# Mutating an antibody against a nucleotidyl transferase domain protein

A phenylalanine on one of the target's helices sits where the antibody's heavy chain (HC) and light chain (LC) meet, and both chains press against its ring. The helix runs on beneath the HC loops, mixing hydrophobic side chains with acidic ones. The target is a polymerase nucleotidyl transferase domain-containing protein from Spirochaetota, and the binder is an antibody Fv.

Target sequence: MESANEIMNTILENKDRIKQYGVRKIGIFGSYARGEQNADSDVDLVAEFEDGAKNFDSYMELCFFLEEILHKKVDVLTPEGIDPLMKPGIEKETMYERL

Starting design: VH: EVQLQQSGPELVQPGASVKISCKTSGYDFDNSVMHWVKQSHGKSLEWIGGIAVSKEMSSYKQSFKDKATLTVDKSSSTAYMELNSLTSEDSAVYYCATNLFAYWGQGTLVTVSA VL: DILLTQSPAILSVSPGERVSFSCRASQSVSKYLHWFQQRINGSPRLLIEYASKLKSGIPSRFSGSGSGTDFTLTINSVESEDIADYYCQQTFKRPTTFGSGTKLEIK

Predicted starting complex, target first:
């Protein structure tokens, strides 16, 4: 199983392409961040977009690219879409990198 | 003027395949995402998948992953969706849509005979 | 997948009345909620994007509001040409999903 660090390293190796989708910051949370993943686990990501950059097409192209480079399904949230009750826990476990 | 012109209605036998075309004009096809949407009679709209034209990368709703195949021909600015192994449950109107669902084709009726 | 529940299934109003359509998401979609009109035998037509942004060419009698999980489309004075089905769509995450629809009838 890939670790959260290995996934983040792959993301950072491709950061110039990811920035082209309008992403300025990305984080890993969920089962990968807790070390509880299995072979079929989705990668839970939080992506912070530059103001005005997110739309469904750019979001979908980002998901396409991330799934391609990671060889896994991804679930991408944005900070504003995180349930307020879950947000402190997600923020505590999330491994972030600024791109 | 943006236009998405779909191929005409299809009446097909169960088990067959069909390939629907969506010919585009009036916008930058190469740097767009084309989406496909199913509407069964009297029912809501269901996203099938989308294809990013420039990179020819596609994503599908899980239930359509083994049913639909999205392709493009950049030289003719045309998108295609092929549906395989048709059953009566595939009888529906199929739409292409682009520019964040702001532009839609006229729809293609697919009828799978019993 | 994010489920969008529209209510009621059918709205029946007289010309000139104010009508509101409800769309509720199973989880927050922020403002990534859009509204479509579909007339009989027609293609979907985008009315409102991002909860409240009226598309160019759409009459000003249409408006949208809400964020998170609860969204409303309003027609402030219904006209006969507004007879159609209305759908909400979320584009917050894949797969994009549509609501079950509300049919508007003019009595």
């Amino acid at each position: 199983m890939e670790s959260a660090n290995e996934i983040m390293n792959t993301i950072l190796e491709n950061k110039d392409r990811i920035k082209q989708y309008g992403v300025r910051k990305i984080g890993i949370f969920g089962s990968y961040a807790r070390g509880e993943q299995n072979a079929d686990s989705d990668v839970d990501l939080v992506a912070e977009f530059e103001d005005g950059a997110k739309n469904f097409d750019s979001y979908m192209e980002l998901c396409f690219f991330l799934e391609e480079i990671l060889h896994k399904k991804v679930d991408v949230l944005t900070p504003e879409g995180i349930d307020p009750l879950m947000k402190p826990g997600i923020e505590k476990e999330t491994m972030y990198e600024r791109l | 003027e943006v236009q998405l012109q779909q191929s005409g209605p299809e009446l097909v036998q169960p088990g067959a395949s069909v390939k629907i075309s969506c010919k585009t004009s009036g916008y930058d096809f190469d740097n767009s995402v084309m989406h496909w949407v199913k509407q069964s009679h009297g029912k809501s709209l269901e996203w099938i998948g989308g294809i990013a034209v420039s990179k020819e990368m596609s994503s599908y709703k899980q239930s359509f992953k083994d049913k639909a195949t999205l392709t493009v021909d950049k030289s003719s600015s045309t998108a295609y969706m092929e549906l395989n192994s048709l059953t009566s449950e595939d009888s529906a109107v199929y739409y292409c849509a682009t520019n964040l669902f702001a532009y839609w084709g006229q729809g293609t009726l697919v009828t799978v005979s019993a | 997948d994010i489920l969008l529940t529209q209510s009621p299934a059918i709205l029946s109003v007289s010309p000139g009345e104010r009508v509101s359509f409800s769309c509720r998401a199973s989880q927050s979609v922020s403002k990534y909620l859009h509204w479509f009109q579909q007339r009989i035998n027609g293609s979907p037509r985008l009315l409102i994007e991002y909860a409240s942004k009226l598309k160019s060419g759409i009459p000003s009698r249409f408006s949208g509001s809400g964020s998170g999980t609860d969204f409303t489309l309003t027609i402030n004075s219904v006209e006969s040409e507004d007879i159609a089905d209305y759908y909400c769509q979320q584009t917050f995450k894949r797969p994009t999903t549509f609501g079950s629809g509300t049919k508007l009838e003019i009595k």

Every structure and binding outcome here is computed, and nothing has been measured. Numbering runs sequentially along each chain, with no antibody scheme. Binder residues carry HC or LC, and unmarked residues belong to the target. Each step mutates the parent, meaning the best design so far.

1. LC T96, in CDR-L3, rests against that central phenylalanine, F56. What's the predicted effect of LC T96->Y on binding? Negative, and strongly so. The variant cannot be placed on the target with confidence, so its contacts are unknown. A tyrosine may simply be too large for the space beside F56.

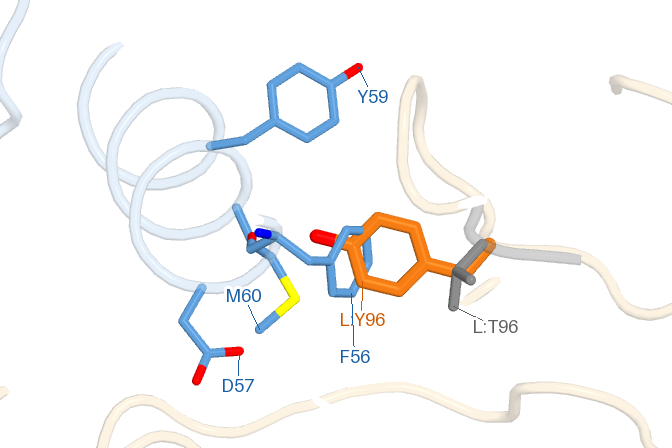
LC T96->Y laid onto the parent's pose, with the old side chain in gray, the new one in orange, and target F56, D57, Y59 and M60 in blue. The close-ups each come from a single predicted structure, whose polar contacts are dashed; the description keeps to bonds found in a majority of the models.

2. LC F92 lies against G81. What's LC F92->P predicted to do to binding? Likely diminish it. Proline only grazes Y59, and new packing between LC Y32 and E80 does not make up the difference. Glycine leaves backbone exposed, and a broad ring probably covers it better than proline can.

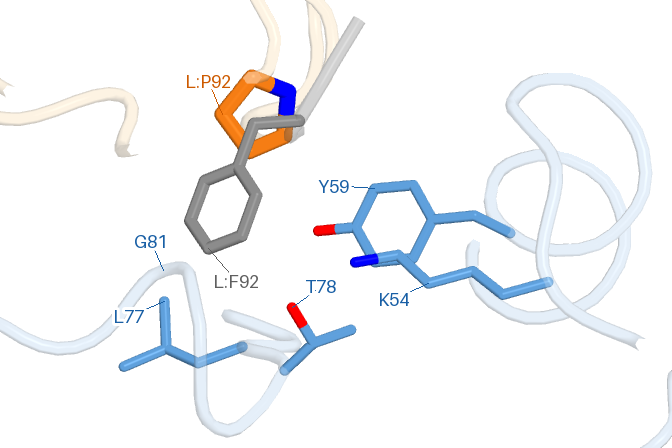
LC F92->P, with target K54, Y59, L77, T78 and G81.

3. HC V33, in CDR-H1, touches D57, M60 and E61. Is the HC V33->F variant expected to be a stronger binder? No, it is predicted to bind about as well, and the parent keeps valine. The ring holds the same contacts and adds F64, but HC H35 loses M60 and HC A52 loses E61. The gain and losses may cancel.

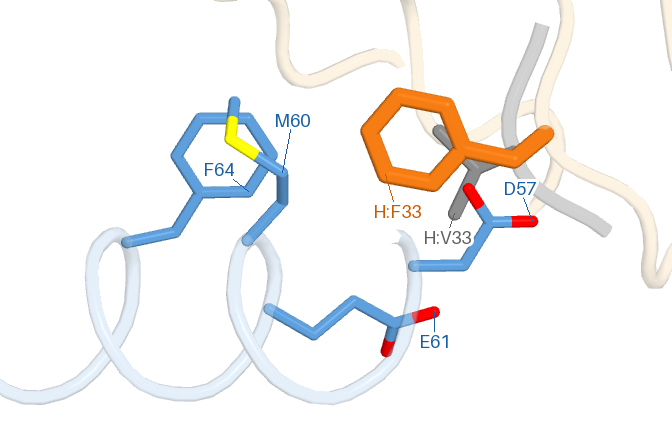
HC V33->F, with target D57, M60, E61 and F64.

4. HC K55, in CDR-H2, sits near another positive charge, R17. Quick question: is HC K55->R expected to make the antibody bind better? Yes, predicted binding goes up, and this becomes the parent. Though still near R17, arginine forms salt bridges with E61 and E68, hydrogen bonds to Y21, and lies against F64 and F65. Its flat guanidinium group can engage several partners at once, which probably suits this acidic, aromatic patch. Elsewhere, LC F92 picks up E80, while HC H35 leaves M60, HC A52 leaves E61, and LC R94 loses its salt bridge to E67.

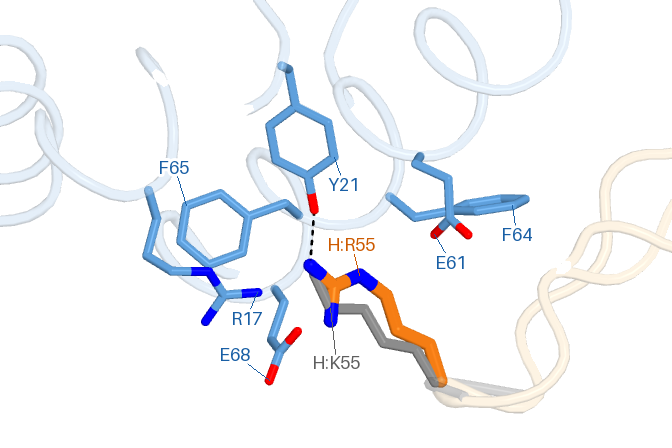
HC K55->R, with the old binder laid onto the new pose beside target R17, Y21, E61, F64, F65 and E68.

5. LC T91 is another CDR-L3 neighbor of F56. Would the LC T91->Y variant be expected to bind less well than the parent? Yes, much weaker binding is predicted. Tyrosine still touches F56, but HC R55 comes off F64 and LC F92 comes off E80. Extra bulk at the center may nudge the rest of the interface out of place.

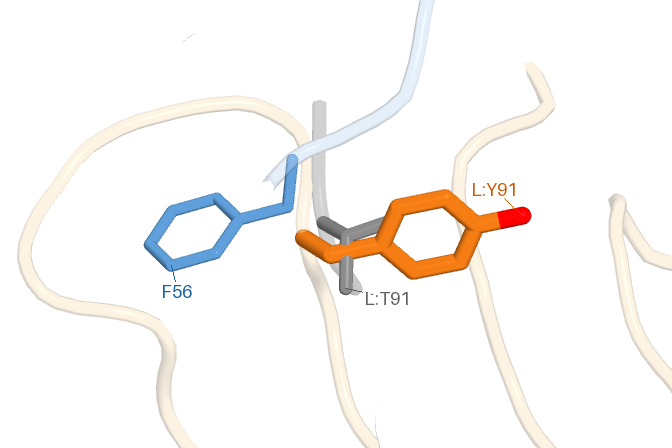
LC T91->Y, with target F56.

6. HC F101, in CDR-H3, also meets F56. In which direction does HC F101->I push predicted binding? Downward. Isoleucine has no lasting contact with the target, and HC R55 loses F64, although HC H35 regains M60 and LC Y32 settles against E80. The ring may help shape the junction between the antibody's chains in a way a branched side chain cannot.

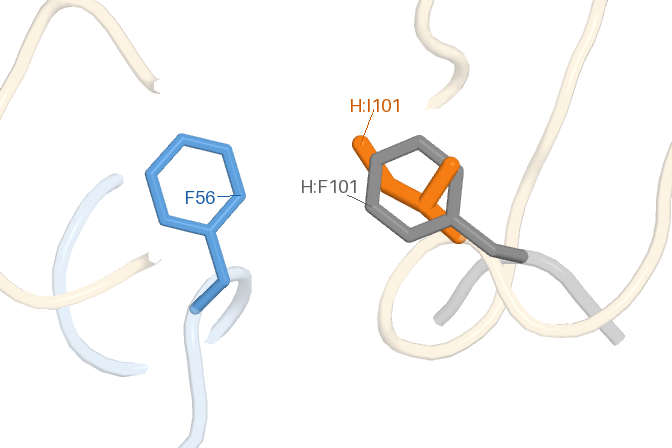
HC F101->I, with target F56.

7. HC R55 bridges E61 and E68 while contacting Y21, F64 and F65. What's the predicted effect of HC R55->Y? Negative. Tyrosine leans on R17 and hydrogen bonds to it, while HC H35 recovers M60 and LC R94 recovers E67. Relieving the charge repulsion with R17 appears to be worth less than the arginine's network.

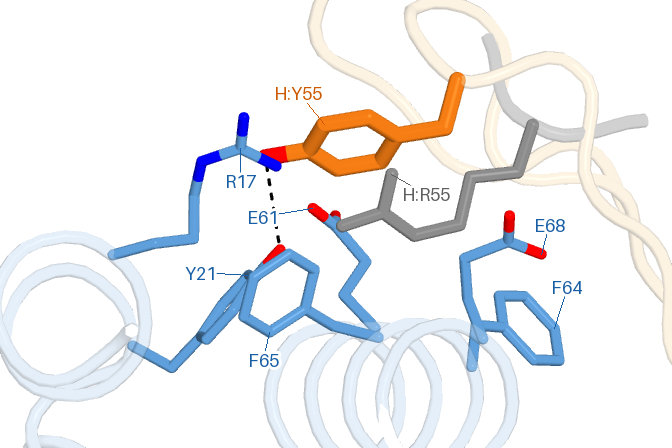
HC R55->Y, with target R17, Y21, E61, F64, F65 and E68.

8. LC T96 still sits against F56 in the parent. What's LC T96->R predicted to do to binding? Likely diminish it, by a lot. The antibody adopts a different pose, in which the new arginine pairs with E68 and lies near R17. Together with the tyrosine result, this suggests that the original pose has little room for a large side chain here.

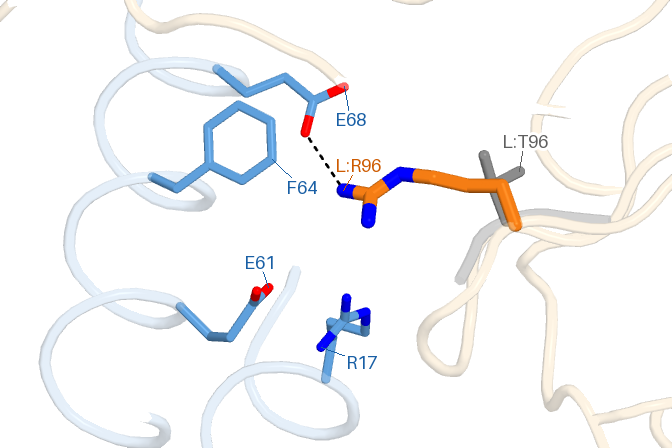
LC T96->R, with the old binder laid onto the new pose beside target R17, E61, F64 and E68.

9. HC S32, in CDR-H1, only brushes E61. Is the HC S32->L variant expected to be a stronger binder? No, it's predicted to be weaker. Leucine finds no consistent partner on the target, and the only other change is that LC R94 gains M60. The contacts don't explain the drop.

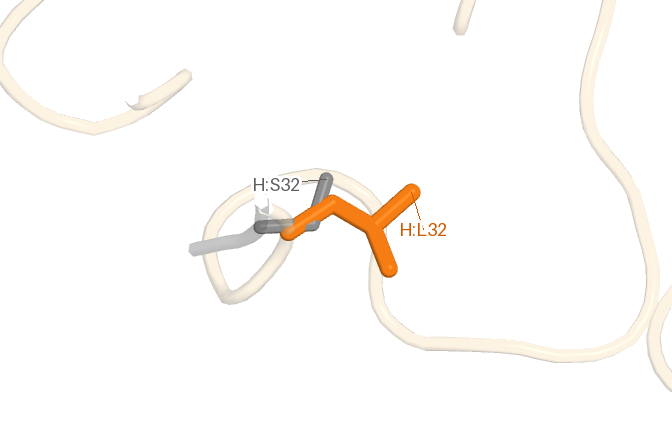
HC S32->L, with no target residue close enough to be drawn.

10. HC V33 now rests on the acidic pair D57 and E61. Quick question: does HC V33->K improve modelled binding? No, the variant is predicted to bind worse. The pose changes, and lysine ends up against E68 without forming a salt bridge. Since phenylalanine is tolerated here, the difficulty is probably burying a charge, more than size.

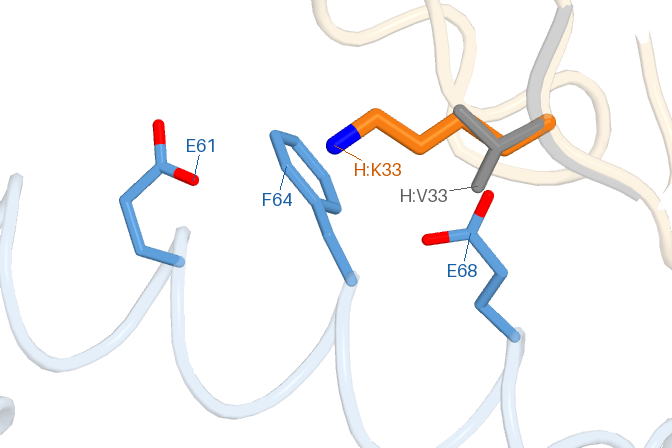
HC V33->K, with the old binder laid onto the new pose beside target E61, F64 and E68.

11. HC N99, in CDR-H3, makes glancing contact with D57. Would the HC N99->G variant be expected to bind less well than the parent? No, comparable binding is predicted, and the parent stays. Glycine has no regular target contact, HC V33 loses E61, and HC L100 loses its backbone hydrogen bond to D57. The asparagine seems to contribute little overall.

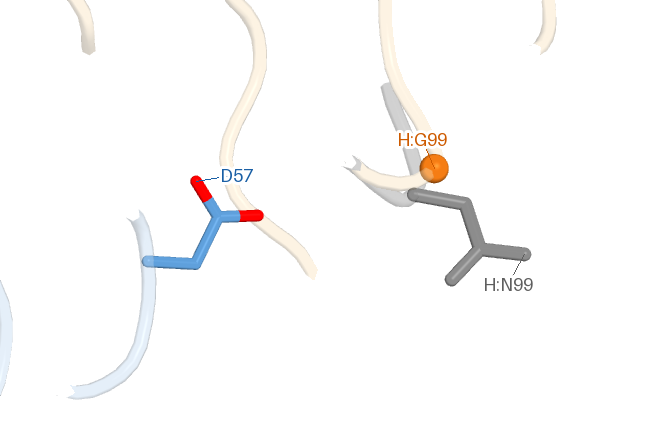
HC N99->G, with target D57.

12. LC Y50, in CDR-L2, skims the loop residues K54 and N55. In which direction does LC Y50->L push predicted binding? Nowhere; it stays about level, and the mutation is not kept. Leucine makes no persistent contact and the rest of the interface holds, as might be expected at its rim.

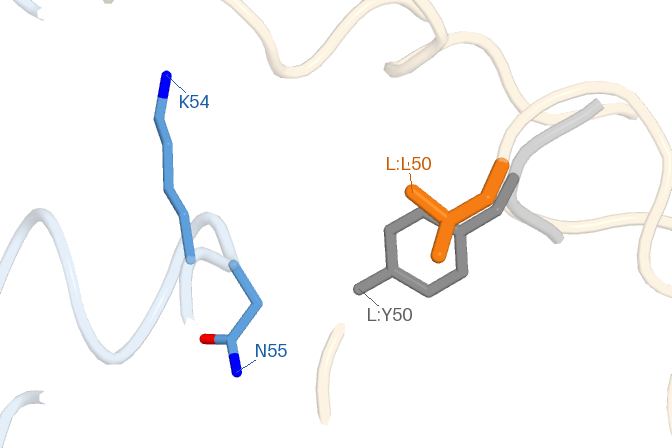
LC Y50->L, with target K54 and N55.

13. LC T91 remains in contact with F56. What's the predicted effect of LC T91->D? Positive, and the variant becomes the parent. Aspartate also sits against F56, while HC F101 loses its contact with that ring. No new salt bridge or hydrogen bond appears, so the contacts leave the gain unexplained. Being close to threonine in size, aspartate plausibly avoids the crowding suspected with tyrosine.

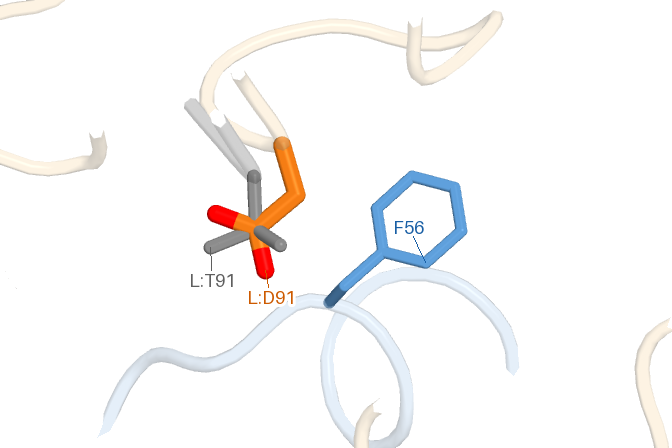
LC T91->D, with target F56.

14. In this parent, HC R55 holds E61, E68, Y21 and F65, still close to R17. What's HC R55->Y predicted to do to binding now? Likely diminish it, this time sharply. Tyrosine hydrogen bonds to R17 and Y21 and touches F65, but the salt bridges vanish and LC K93 loses its hold on G81. Both tyrosine variants give up the pairing with the glutamates, which points to that pairing as arginine's main contribution.

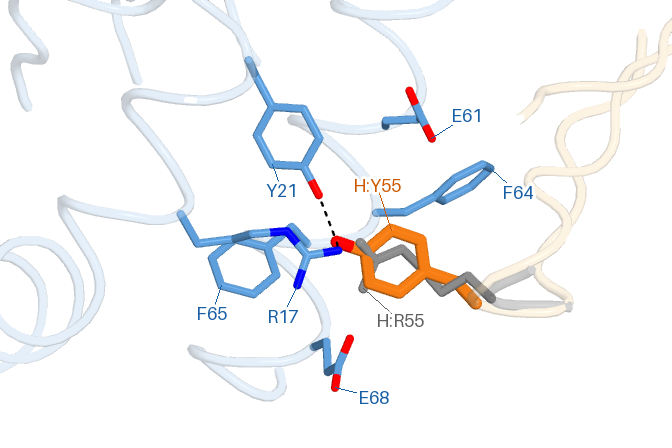
HC R55->Y, with target R17, Y21, E61, F64, F65 and E68.

15. HC A52, in CDR-H2, is tucked against F64. Is the HC A52->S variant expected to be a stronger binder? Yes, it is predicted to be stronger, and it becomes the parent. Serine keeps the F64 contact and adds a hydrogen bond to E61. The hydroxyl probably gives that carboxylate another partner while adding very little bulk.

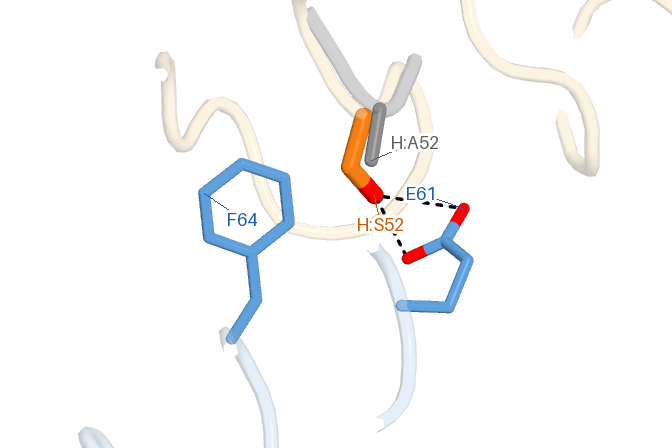
HC A52->S, with target E61 and F64.

16. HC L100, in CDR-H3, lies across N55, F56 and D57, with a backbone hydrogen bond to D57. Quick question: is HC L100->I expected to make the antibody bind better? No, predicted binding stays about the same, so leucine remains. Isoleucine keeps N55, D57 and the hydrogen bond but lets go of F56. HC F101 returns to that ring and LC R94 touches C63, which may compensate.

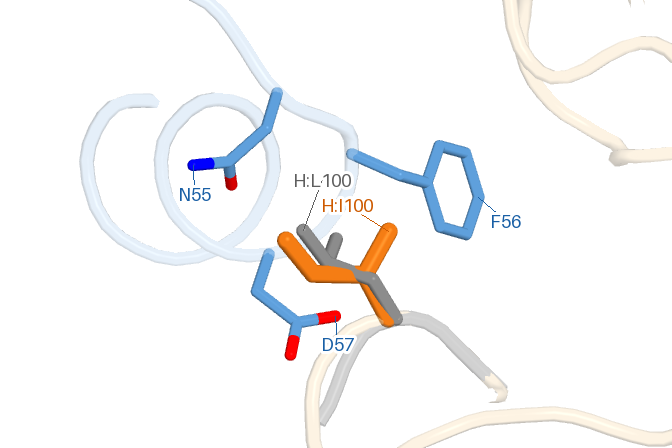
HC L100->I, with target N55, F56 and D57.

The best design overall comes from step 15 and carries HC A52->S/K55->R together with LC T91->D. It is predicted to bind far better than the starting design, and confidence in its modelled interface is moderate.

Final design: VH: EVQLQQSGPELVQPGASVKISCKTSGYDFDNSVMHWVKQSHGKSLEWIGGISVSREMSSYKQSFKDKATLTVDKSSSTAYMELNSLTSEDSAVYYCATNLFAYWGQGTLVTVSA VL: DILLTQSPAILSVSPGERVSFSCRASQSVSKYLHWFQQRINGSPRLLIEYASKLKSGIPSRFSGSGSGTDFTLTINSVESEDIADYYCQQDFKRPTTFGSGTKLEIK

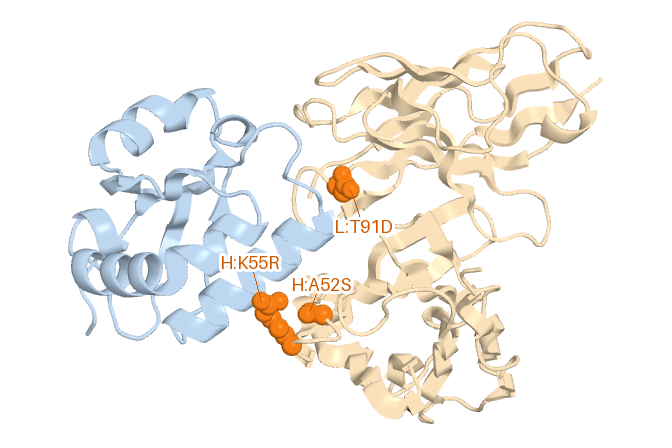
The whole final complex, with the target in pale blue, the binder in pale orange, and the side chains that differ from the start as orange spheres.

So what does this target want? Around F56, the predictions favor a close-fitting pocket built from HC H35, HC W47, HC L100, LC D91, LC R94 and LC T96. Compact side chains do best at LC 91 and LC 96, with aspartate preferred at the former. Phenylalanine fares better than isoleucine at HC 101, although it does not touch F56 in the final model, and better than proline at LC 92, where it covers E80 and G81.

Along the helix, the predictions favor polar partners for the glutamates: arginine at HC 55 to reach E61 and E68, and serine at HC 52 to hydrogen bond to E61. HC 33 suits a hydrophobic residue, either valine or phenylalanine, and HC 100 accepts leucine or isoleucine. HC 99 and LC 50 tolerate the mutations tried. The predictions argue against bulk at LC 91 or LC 96, lysine at HC 33, leucine at HC 32, and trading the salt bridges of HC R55 for a hydrogen bond to R17.